The target was Immunity protein 8 from Bacteroidota, or possibly one domain of it. The site addressed by the nanobody binder spanned strands, helical segments and loops, and mixed exposed aromatic rings with acidic and amide side chains. All structures and effects on binding described here were computed by a structure prediction model, and none was measured at the bench.

Target sequence: MEDFELWLEFENVDYSGSDVENEFCNIQVDLPDGRHYGINVWTYKFLNSAILQDEKSGNNLNGLYLPSPDLFVRELTRDCIEKVIADILRHGDIENVLNPSVIL

Starting nanobody: EVQLVESGGRLVRTGGSLRLSCAASGFVSSIGLVGWFRQAPGKEREVVAAIRIVTGAAWHADSVKGRFTISRDNAKNTVYLQMNSLKPEDTAVYYCAAQSLLHPSKEPFIYWGQGTQVTVSS

Backbone model:
């Protein structure tokens, strides 16, 4: 059994969005051995929305680039995120499956 | 590296209207969510409205629903709070705050303005 605890931003705020397929959020994962992760998550549709906004507003050189989140998912629901984190953990440690920071 | 500046707070009579502005500068493309909070004397700070910058989806607390409207102007990097039918209990310091698209935190609002005072008189 994958034995981890999830804190999901959208369960802990009153102003959560209604479109779970077009949204971003933060999550935190706590493992039984004390490891703790903060993960910034976007949906696939949210990426497209963000690109279009940058093109309209001129931000990020008129949408030439954007900084990426840590993780992309289909939708921001507890069921989806639980399945995703469990699958990531089946393949390895979270910091090794997700790209590490390039700062250092 | 995001700065938020509120403006528009003043004294108004009960039943009056007021529009607050929150102007963002710096790395504004990193802003994902802007919220309006208020704090009355002796009370905890509370969120009254929030808007998703990328999608435009808006949320309003039940206590202000139908009276307050949050909106955004993409060209000006500004978020507004239109406050109608004001009541003495709306008297508070109003703050705008922003969540980054890129910072994983349990504290979702990490950028804050200095606040603007709204006073609603009888």
């Amino acid at each position: 059994m994958e034995d981890f605890e999830l804190w999901l931003e959208f369960e802990n705020v009153d102003y959560s969005g209604s479109d779970v397929e077009n949204e971003f959020c933060n999550i935190q994962v706590d493992l039984p051995d004390g490891r703790h992760y903060g993960i910034n998550v976007w949906t696939y549709k949210f990426l497209n929305s963000a690109i279009l906004q940058d093109e309209k507003s001129g931000n990020n050189l008129n949408g030439l680039y954007l900084p990426s989140p840590d993780l992309f998912v289909r939708e921001l629901t507890r069921d989806c995120i639980e399945k995703v984190i469990a699958d990531i953990l089946r393949h390895g440690d979270i910091e090794n499956v997700l790209n590490p920071s390039v700062i250092l | 590296e995001v700065q938020l500046v509120e403006s528009g707070g003043r004294l108004v009579r009960t039943g009056g209207s007021l529009r607050l502005s929150c102007a963002a500068s710096g790395f504004v493309s990193s802003i994902g969510l802007v919220g309006w909070f208020r704090q009355a004397p002796g009370k905890e700070r509370e969120v009254v409205a929030a808007i998703r910058i990328v999608t435009g989806a808006a949320w309003h607390a039940d206590s202000v629903k139908g009276r307050f409207t949050i909106s955004r102007d993409n060209a000006k990097n500004t978020v507004y709070l239109q406050m109608n039918s004001l009541k003495p209990e709306d008297t508070a310091v109003y703050y705008c705050a922003a969540q980054s698209l890129l910072h994983p935190s349990k504290e979702p609002f990490i950028y804050w303005g200095q606040g603007t005072q709204v006073t609603v008189s009888s």

Residues are numbered sequentially along each chain, without an antibody numbering scheme. In the starting design, which served as the first lead, binder Leu33, Val47, Ala50, Trp59 and Phe109 surrounded target Tyr15, while binder Leu101 lay against target Phe24, Trp42 and Phe46.

## Variant 1

Mutating Ser29 to Arg and Gly32 to Lys, both in CDR1, made predicted affinity fall steeply. Ser29 had touched target Asn59 and hydrogen bonded to Asn60, while Gly32 had grazed target Phe24. The long cationic side chains may not have fitted, but the complex could not be modelled reliably.

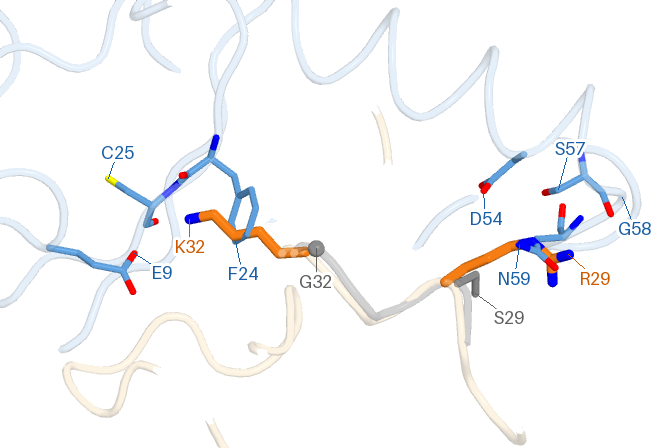
Ser29 to Arg and Gly32 to Lys overlaid on the earlier pose near target Phe24 and Asn59, with old side chains gray, new ones orange and target residues blue. These views use one predicted model apiece and draw its polar contacts as dashes; the text follows the consensus of the predictions, so the two can differ.

## Variant 2

Gly32 to Ile was paired with Pro104 to Leu in CDR3, and predicted affinity fell sharply. Pro104 had rested on target Gly38, Ile39 and Asn40. No dependable structure emerged, although a second loss involving Gly32 cast suspicion on bulk at that position.

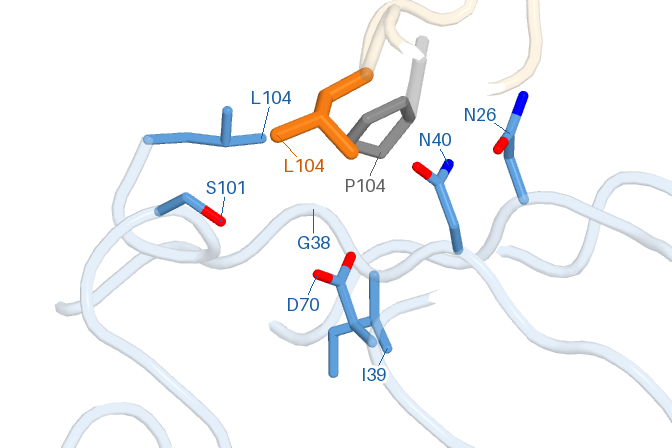
Pro104 to Leu beside target Gly38, Ile39 and Asn40.

## Variant 3

With Leu33 to Phe alone, predicted affinity fell. Both versions of this CDR1 residue lay against target Tyr15, so the contacts did not explain the loss.

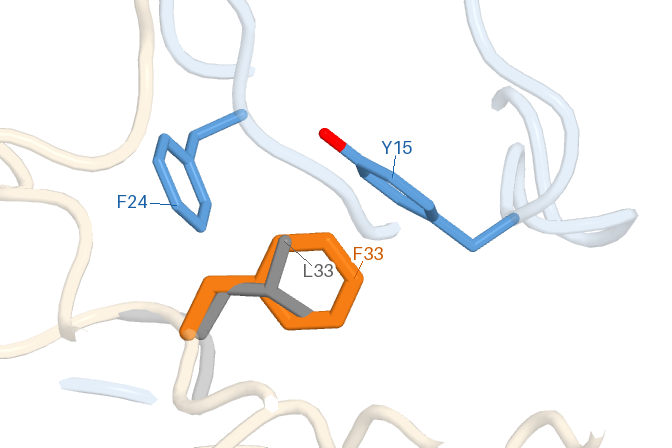
Leu33 to Phe with target Tyr15 and Phe24.

## Variant 4

Changing Leu33 to Ile left predicted affinity about the same. Isoleucine kept the contact with target Tyr15 and also reached Phe24. Elsewhere, binder Thr55 met target Phe46, while binder Val47 left Tyr15. These exchanges may have balanced out, and the starting design remained the current lead.

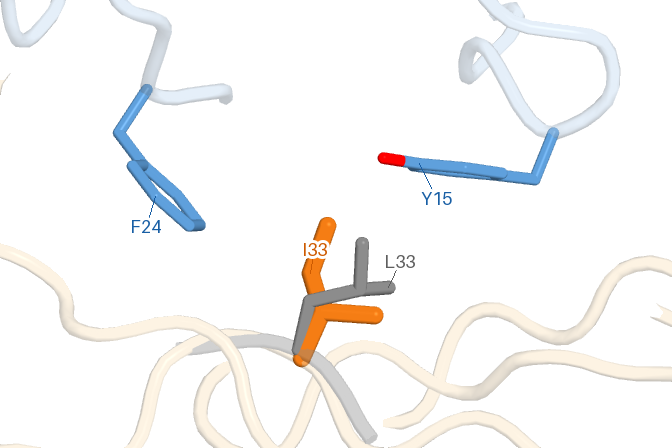
Leu33 to Ile with target Tyr15 and Phe24.

## Variant 5

Leu101 to Ser and Lys106 to Gln, both in CDR3, lowered predicted affinity. Serine preserved the backbone hydrogen bonds to target Asn40 and Trp42 but no longer reached Phe46. Lysine had lain along target Trp7 and Gln28, whereas glutamine only brushed the latter. Two backbone hydrogen bonds to target Asn26 also disappeared. Poorer coverage of the aromatic rings was a plausible cause, though neither mutation was isolated.

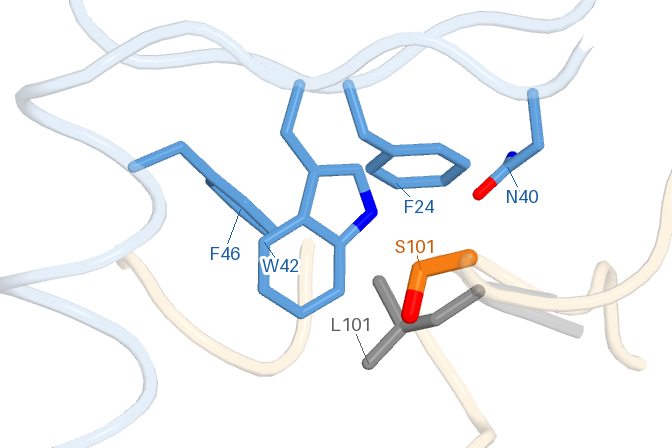
Leu101 to Ser among target Phe24, Asn40, Trp42 and Phe46.

## Variant 6

After mutation of Arg52 to Gln in CDR2, predicted affinity held steady. Arginine had formed a salt bridge with target Glu23 and a hydrogen bond to the Tyr15 backbone. Glutamine hydrogen bonded to Glu23 and leaned on target Phe24 and Phe46, suggesting that a neutral donor could serve here. The mutation was not kept.

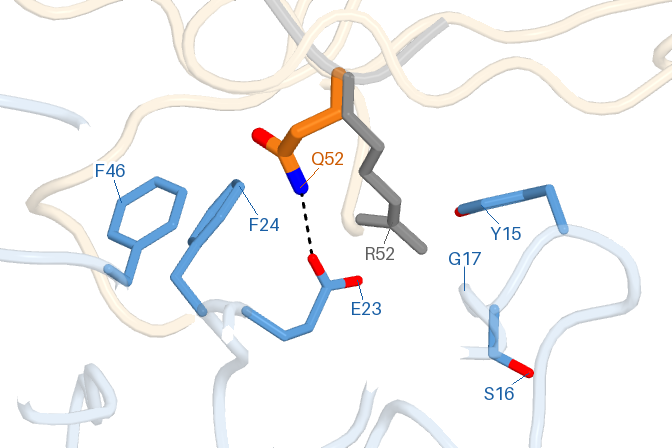
Arg52 to Gln near target Tyr15, Glu23, Phe24 and Phe46.

## Variant 7

The single mutation Pro108 to Ile, in CDR3, raised predicted affinity. Proline had scarcely reached target Glu9 and Tyr15, but isoleucine settled against Glu9 and Val13. Its branched side chain extends farther than the proline ring and probably buried more nonpolar surface. This variant became the current lead.

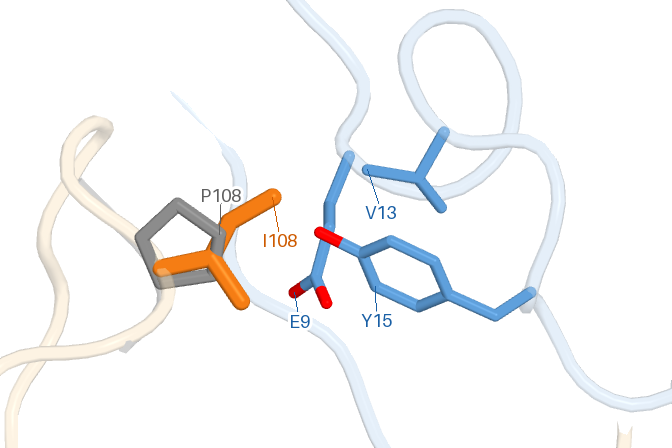
Pro108 to Ile beside target Glu9, Val13 and Tyr15.

## Variant 8

Combining Ser29 to Thr with Leu33 to Phe made little difference to predicted affinity. Threonine retained a hydroxyl group and the hydrogen bond to target Asn60. Phenylalanine touched target Tyr15 and Phe24, but binder Ala50 lost its packing against Tyr15, and binder Arg52 its hydrogen bond there. Either Thr29 or the new background may have offset the earlier cost of Phe33. Neither mutation was retained.

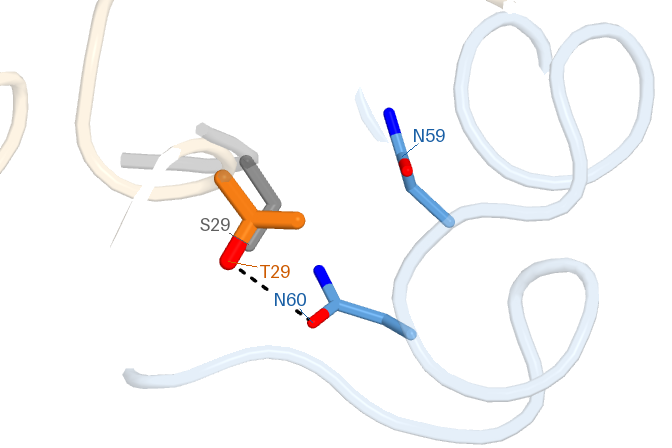
Ser29 to Thr with target Asn59 and Asn60.

## Variant 9

When Arg52 to Asn was combined with Leu102 to Tyr in CDR3, predicted affinity rose. Asparagine kept only a hydrogen bond to target Glu23. Leucine had contacted just target Pro67, whereas tyrosine spread across Trp42, Pro67 and Ser68 and hydrogen bonded to the Pro67 backbone. Binder Leu33 and Thr55 also gained contacts with target Phe24 and Phe46, respectively. A ring with a polar tip plausibly suited this mixture of nonpolar surface and exposed backbone, but the gain belonged to the pair, and both entered the current lead.

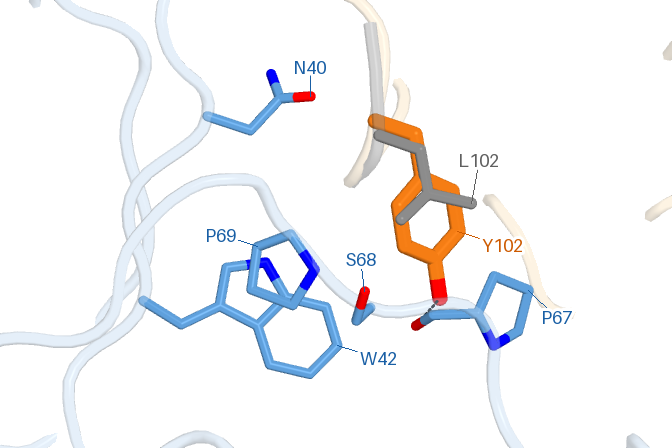
Leu102 to Tyr near target Trp42, Pro67 and Ser68.

## Variant 10

The CDR3 mutations Gln99 to Val and Phe109 to Leu brought a large fall in predicted affinity. Valine still touched target Phe24 but could not replace the glutamine's hydrogen bond to Glu9. Leucine lost the contact that Phe109 had made with target Tyr15. The nanobody shifted, and its Tyr102 no longer hydrogen bonded to target Pro67, so one or both original residues probably helped position the loop.

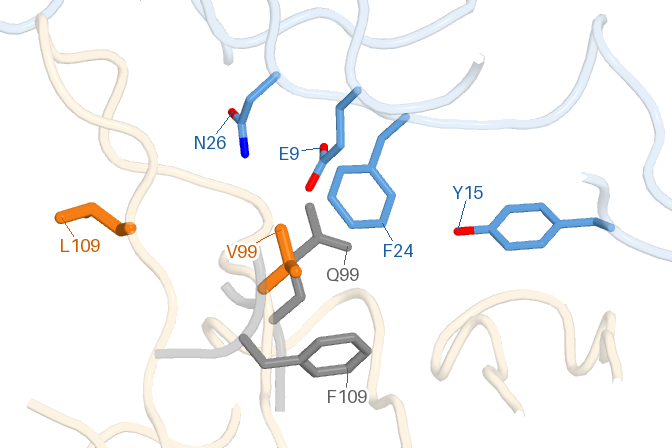
Gln99 to Val and Phe109 to Leu with target Glu9, Tyr15 and Phe24.

## Variant 11

With Pro104 to Ser and Phe109 to Val, predicted affinity fell far below that of the current lead. Neither new residue held a lasting contact, giving up the packing on target Gly38 through Asn40 and on Tyr15, respectively. Two heavy losses involving Phe109 suggested that its ring mattered, although it was never changed alone.

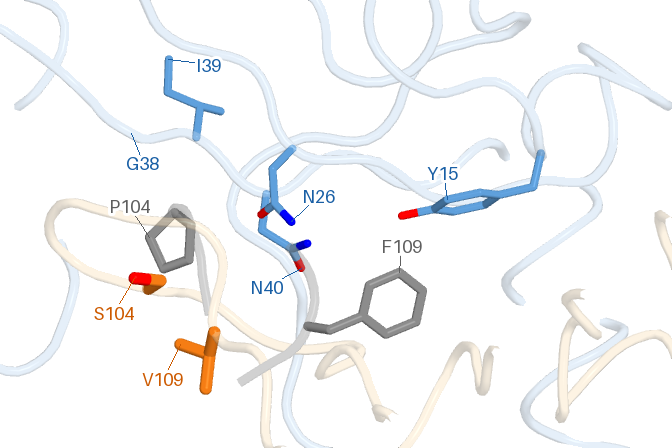
Pro104 to Ser and Phe109 to Val with target Tyr15, Gly38 and Asn40.

## Variant 12

On its own, Gly32 to Pro sent predicted affinity sharply down. Proline made fuller contact with target Phe24 than glycine had, but binder Leu33 lost that same ring, and binder Pro104 left target Ile39. Glycine takes little room and permits unusual backbone angles. A need for either property would fit all three replacements tried here.

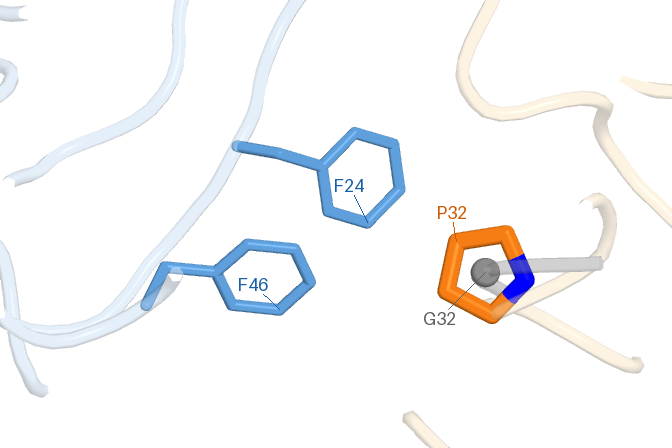
Gly32 to Pro beside target Phe24 and Phe46.

## Variant 13

His103 to Thr and Ile108 to Asp, in CDR3, caused predicted affinity to fall. The backbone hydrogen bond from position 103 to target Asn26 was lost. Aspartate hydrogen bonded to target Tyr15 but placed a negative charge beside Glu9, where isoleucine had packed. Repulsion probably contributed, perhaps along with contacts lost by binder Tyr102 and Lys106.

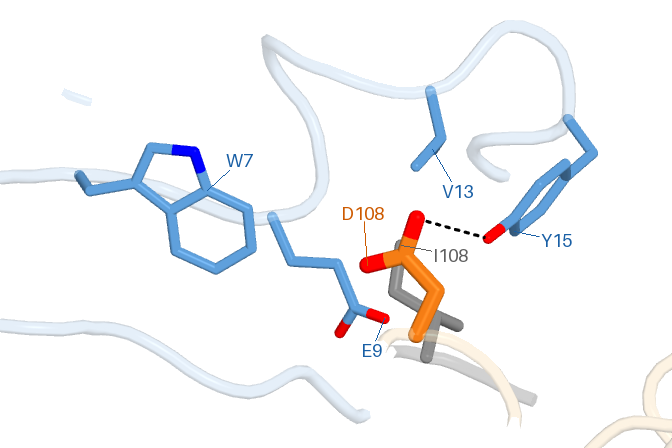
Ile108 to Asp near target Trp7, Glu9, Val13 and Tyr15.

## Variant 14

Trp59 to Tyr in CDR2, together with Pro104 to Asn, left predicted affinity essentially unchanged. Tyrosine still covered target Asp14 and Tyr15, though without the hydrogen bond to the Asp14 backbone. Asparagine traded some of proline's packing for hydrogen bonds to the backbone of target Gly38 and Ser101, which may have compensated. The pair was not carried forward.

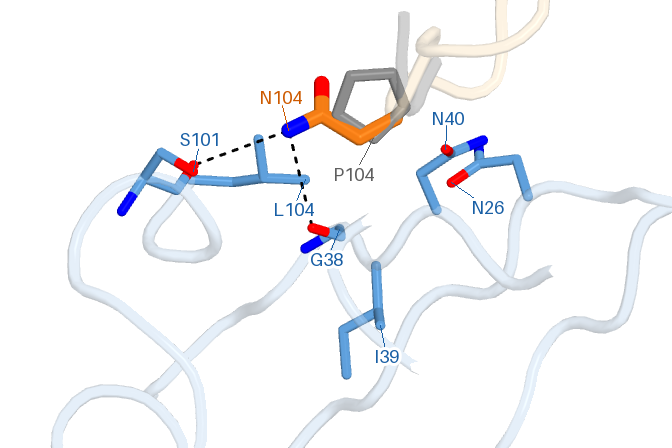
Pro104 to Asn near target Gly38, Asn40 and Ser101.

## Variant 15

Ile53 to Val in CDR2 was joined by the reversal of Ile108 to Pro, and predicted affinity hardly moved. Either residue at position 53 only skimmed target Gln53. Proline loosened the contact with target Glu9, yet the earlier advantage of isoleucine did not reappear. Ile108 no longer lay against target Val13 in the current lead, so it may have had less to lose, or Val53 may have compensated. Both isoleucines stayed.

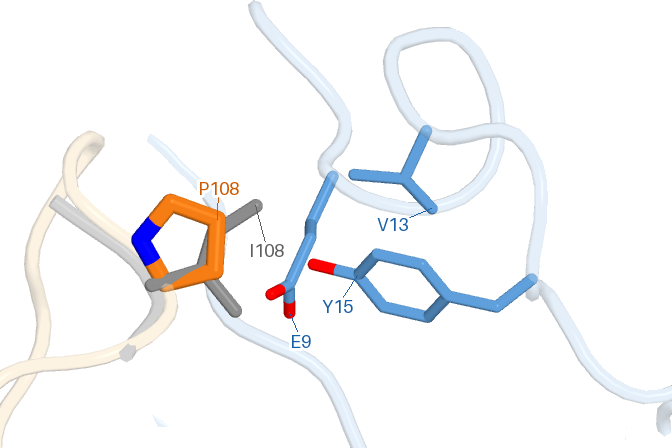
Ile108 to Pro beside target Glu9, Val13 and Tyr15.

## Variant 16

Mutation of Thr55 to Asp in CDR2 and Ser105 to Val in CDR3 produced a steep fall in predicted affinity. Thr55 had rested on target Phe46, and Ser105 had lightly touched target Trp7, Asn26 and Gln28. A carboxylate would be poorly suited to an aromatic surface, and valine might have strained CDR3, but without a trustworthy model both ideas remained conjecture.

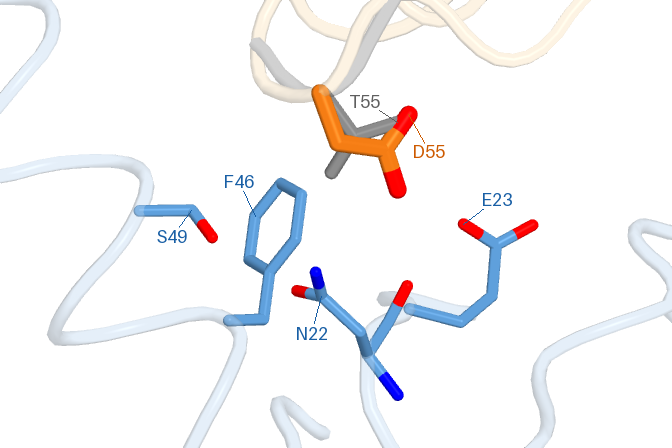
Thr55 to Asp overlaid on the earlier pose near target Glu23 and Phe46.

## Variant 17

With Leu33 to Arg and Pro104 to Lys, predicted affinity rose. Arginine preserved leucine's packing against target Tyr15 and Phe24 and added salt bridges to Glu9 and Glu23. Lysine kept proline's contacts with target Gly38 and Asn40 and formed a salt bridge with Asp70. Its backbone, which has the amide hydrogen that proline lacks, hydrogen bonded to target Asn26 and Gln28. Both side chains apparently packed through their stems while delivering charge to acidic partners, though their separate contributions were unknown. Both were kept.

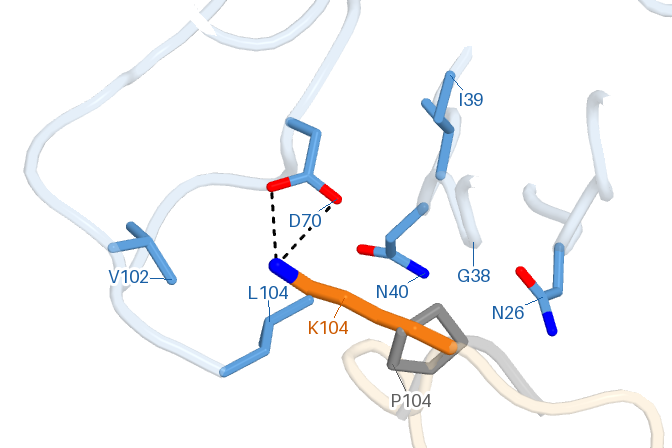
Pro104 to Lys with target Asn26, Gly38, Asn40 and Asp70.

## The resulting interface

The best design overall was variant 17, whose predicted affinity stood far above that of the start and whose interface was modelled with confidence. It carried Leu33 to Arg, Arg52 to Asn, Leu102 to Tyr, Pro104 to Lys and Pro108 to Ile.

Final nanobody: EVQLVESGGRLVRTGGSLRLSCAASGFVSSIGRVGWFRQAPGKEREVVAAINIVTGAAWHADSVKGRFTISRDNAKNTVYLQMNSLKPEDTAVYYCAAQSLYHKSKEIFIYWGQGTQVTVSS

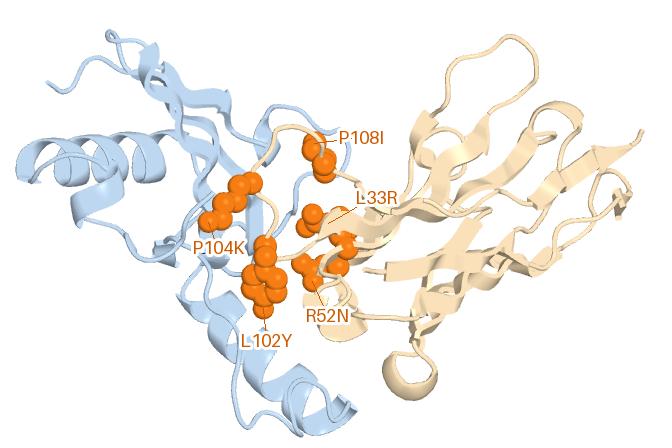
The whole final complex, with the target pale blue, the binder pale orange and side chains that differ from the start as orange spheres.

The predictions favored a binder that covered the target's aromatic rings and paired with the acids around them. Coverage came from aromatic residues at binder positions 59 and 109 against target Tyr15, leucine at 101 against target Phe24, Trp42 and Phe46, and tyrosine at 102 against target Trp42 and Pro67. Long cationic side chains at binder positions 33 and 104 were favored together, facing target Glu9, Glu23 and Asp70. Neutral hydrogen bond donors served at binder positions 52 and 99, while the benefit of isoleucine at 108 appeared to depend on context.

The predictions argued most clearly against replacing binder Gly32. On the less direct evidence of paired mutations, they also disfavored shrinking binder Leu101 or Phe109, removing the amide of Gln99, and placing aspartate at positions 55 or 108, opposite an already acidic site.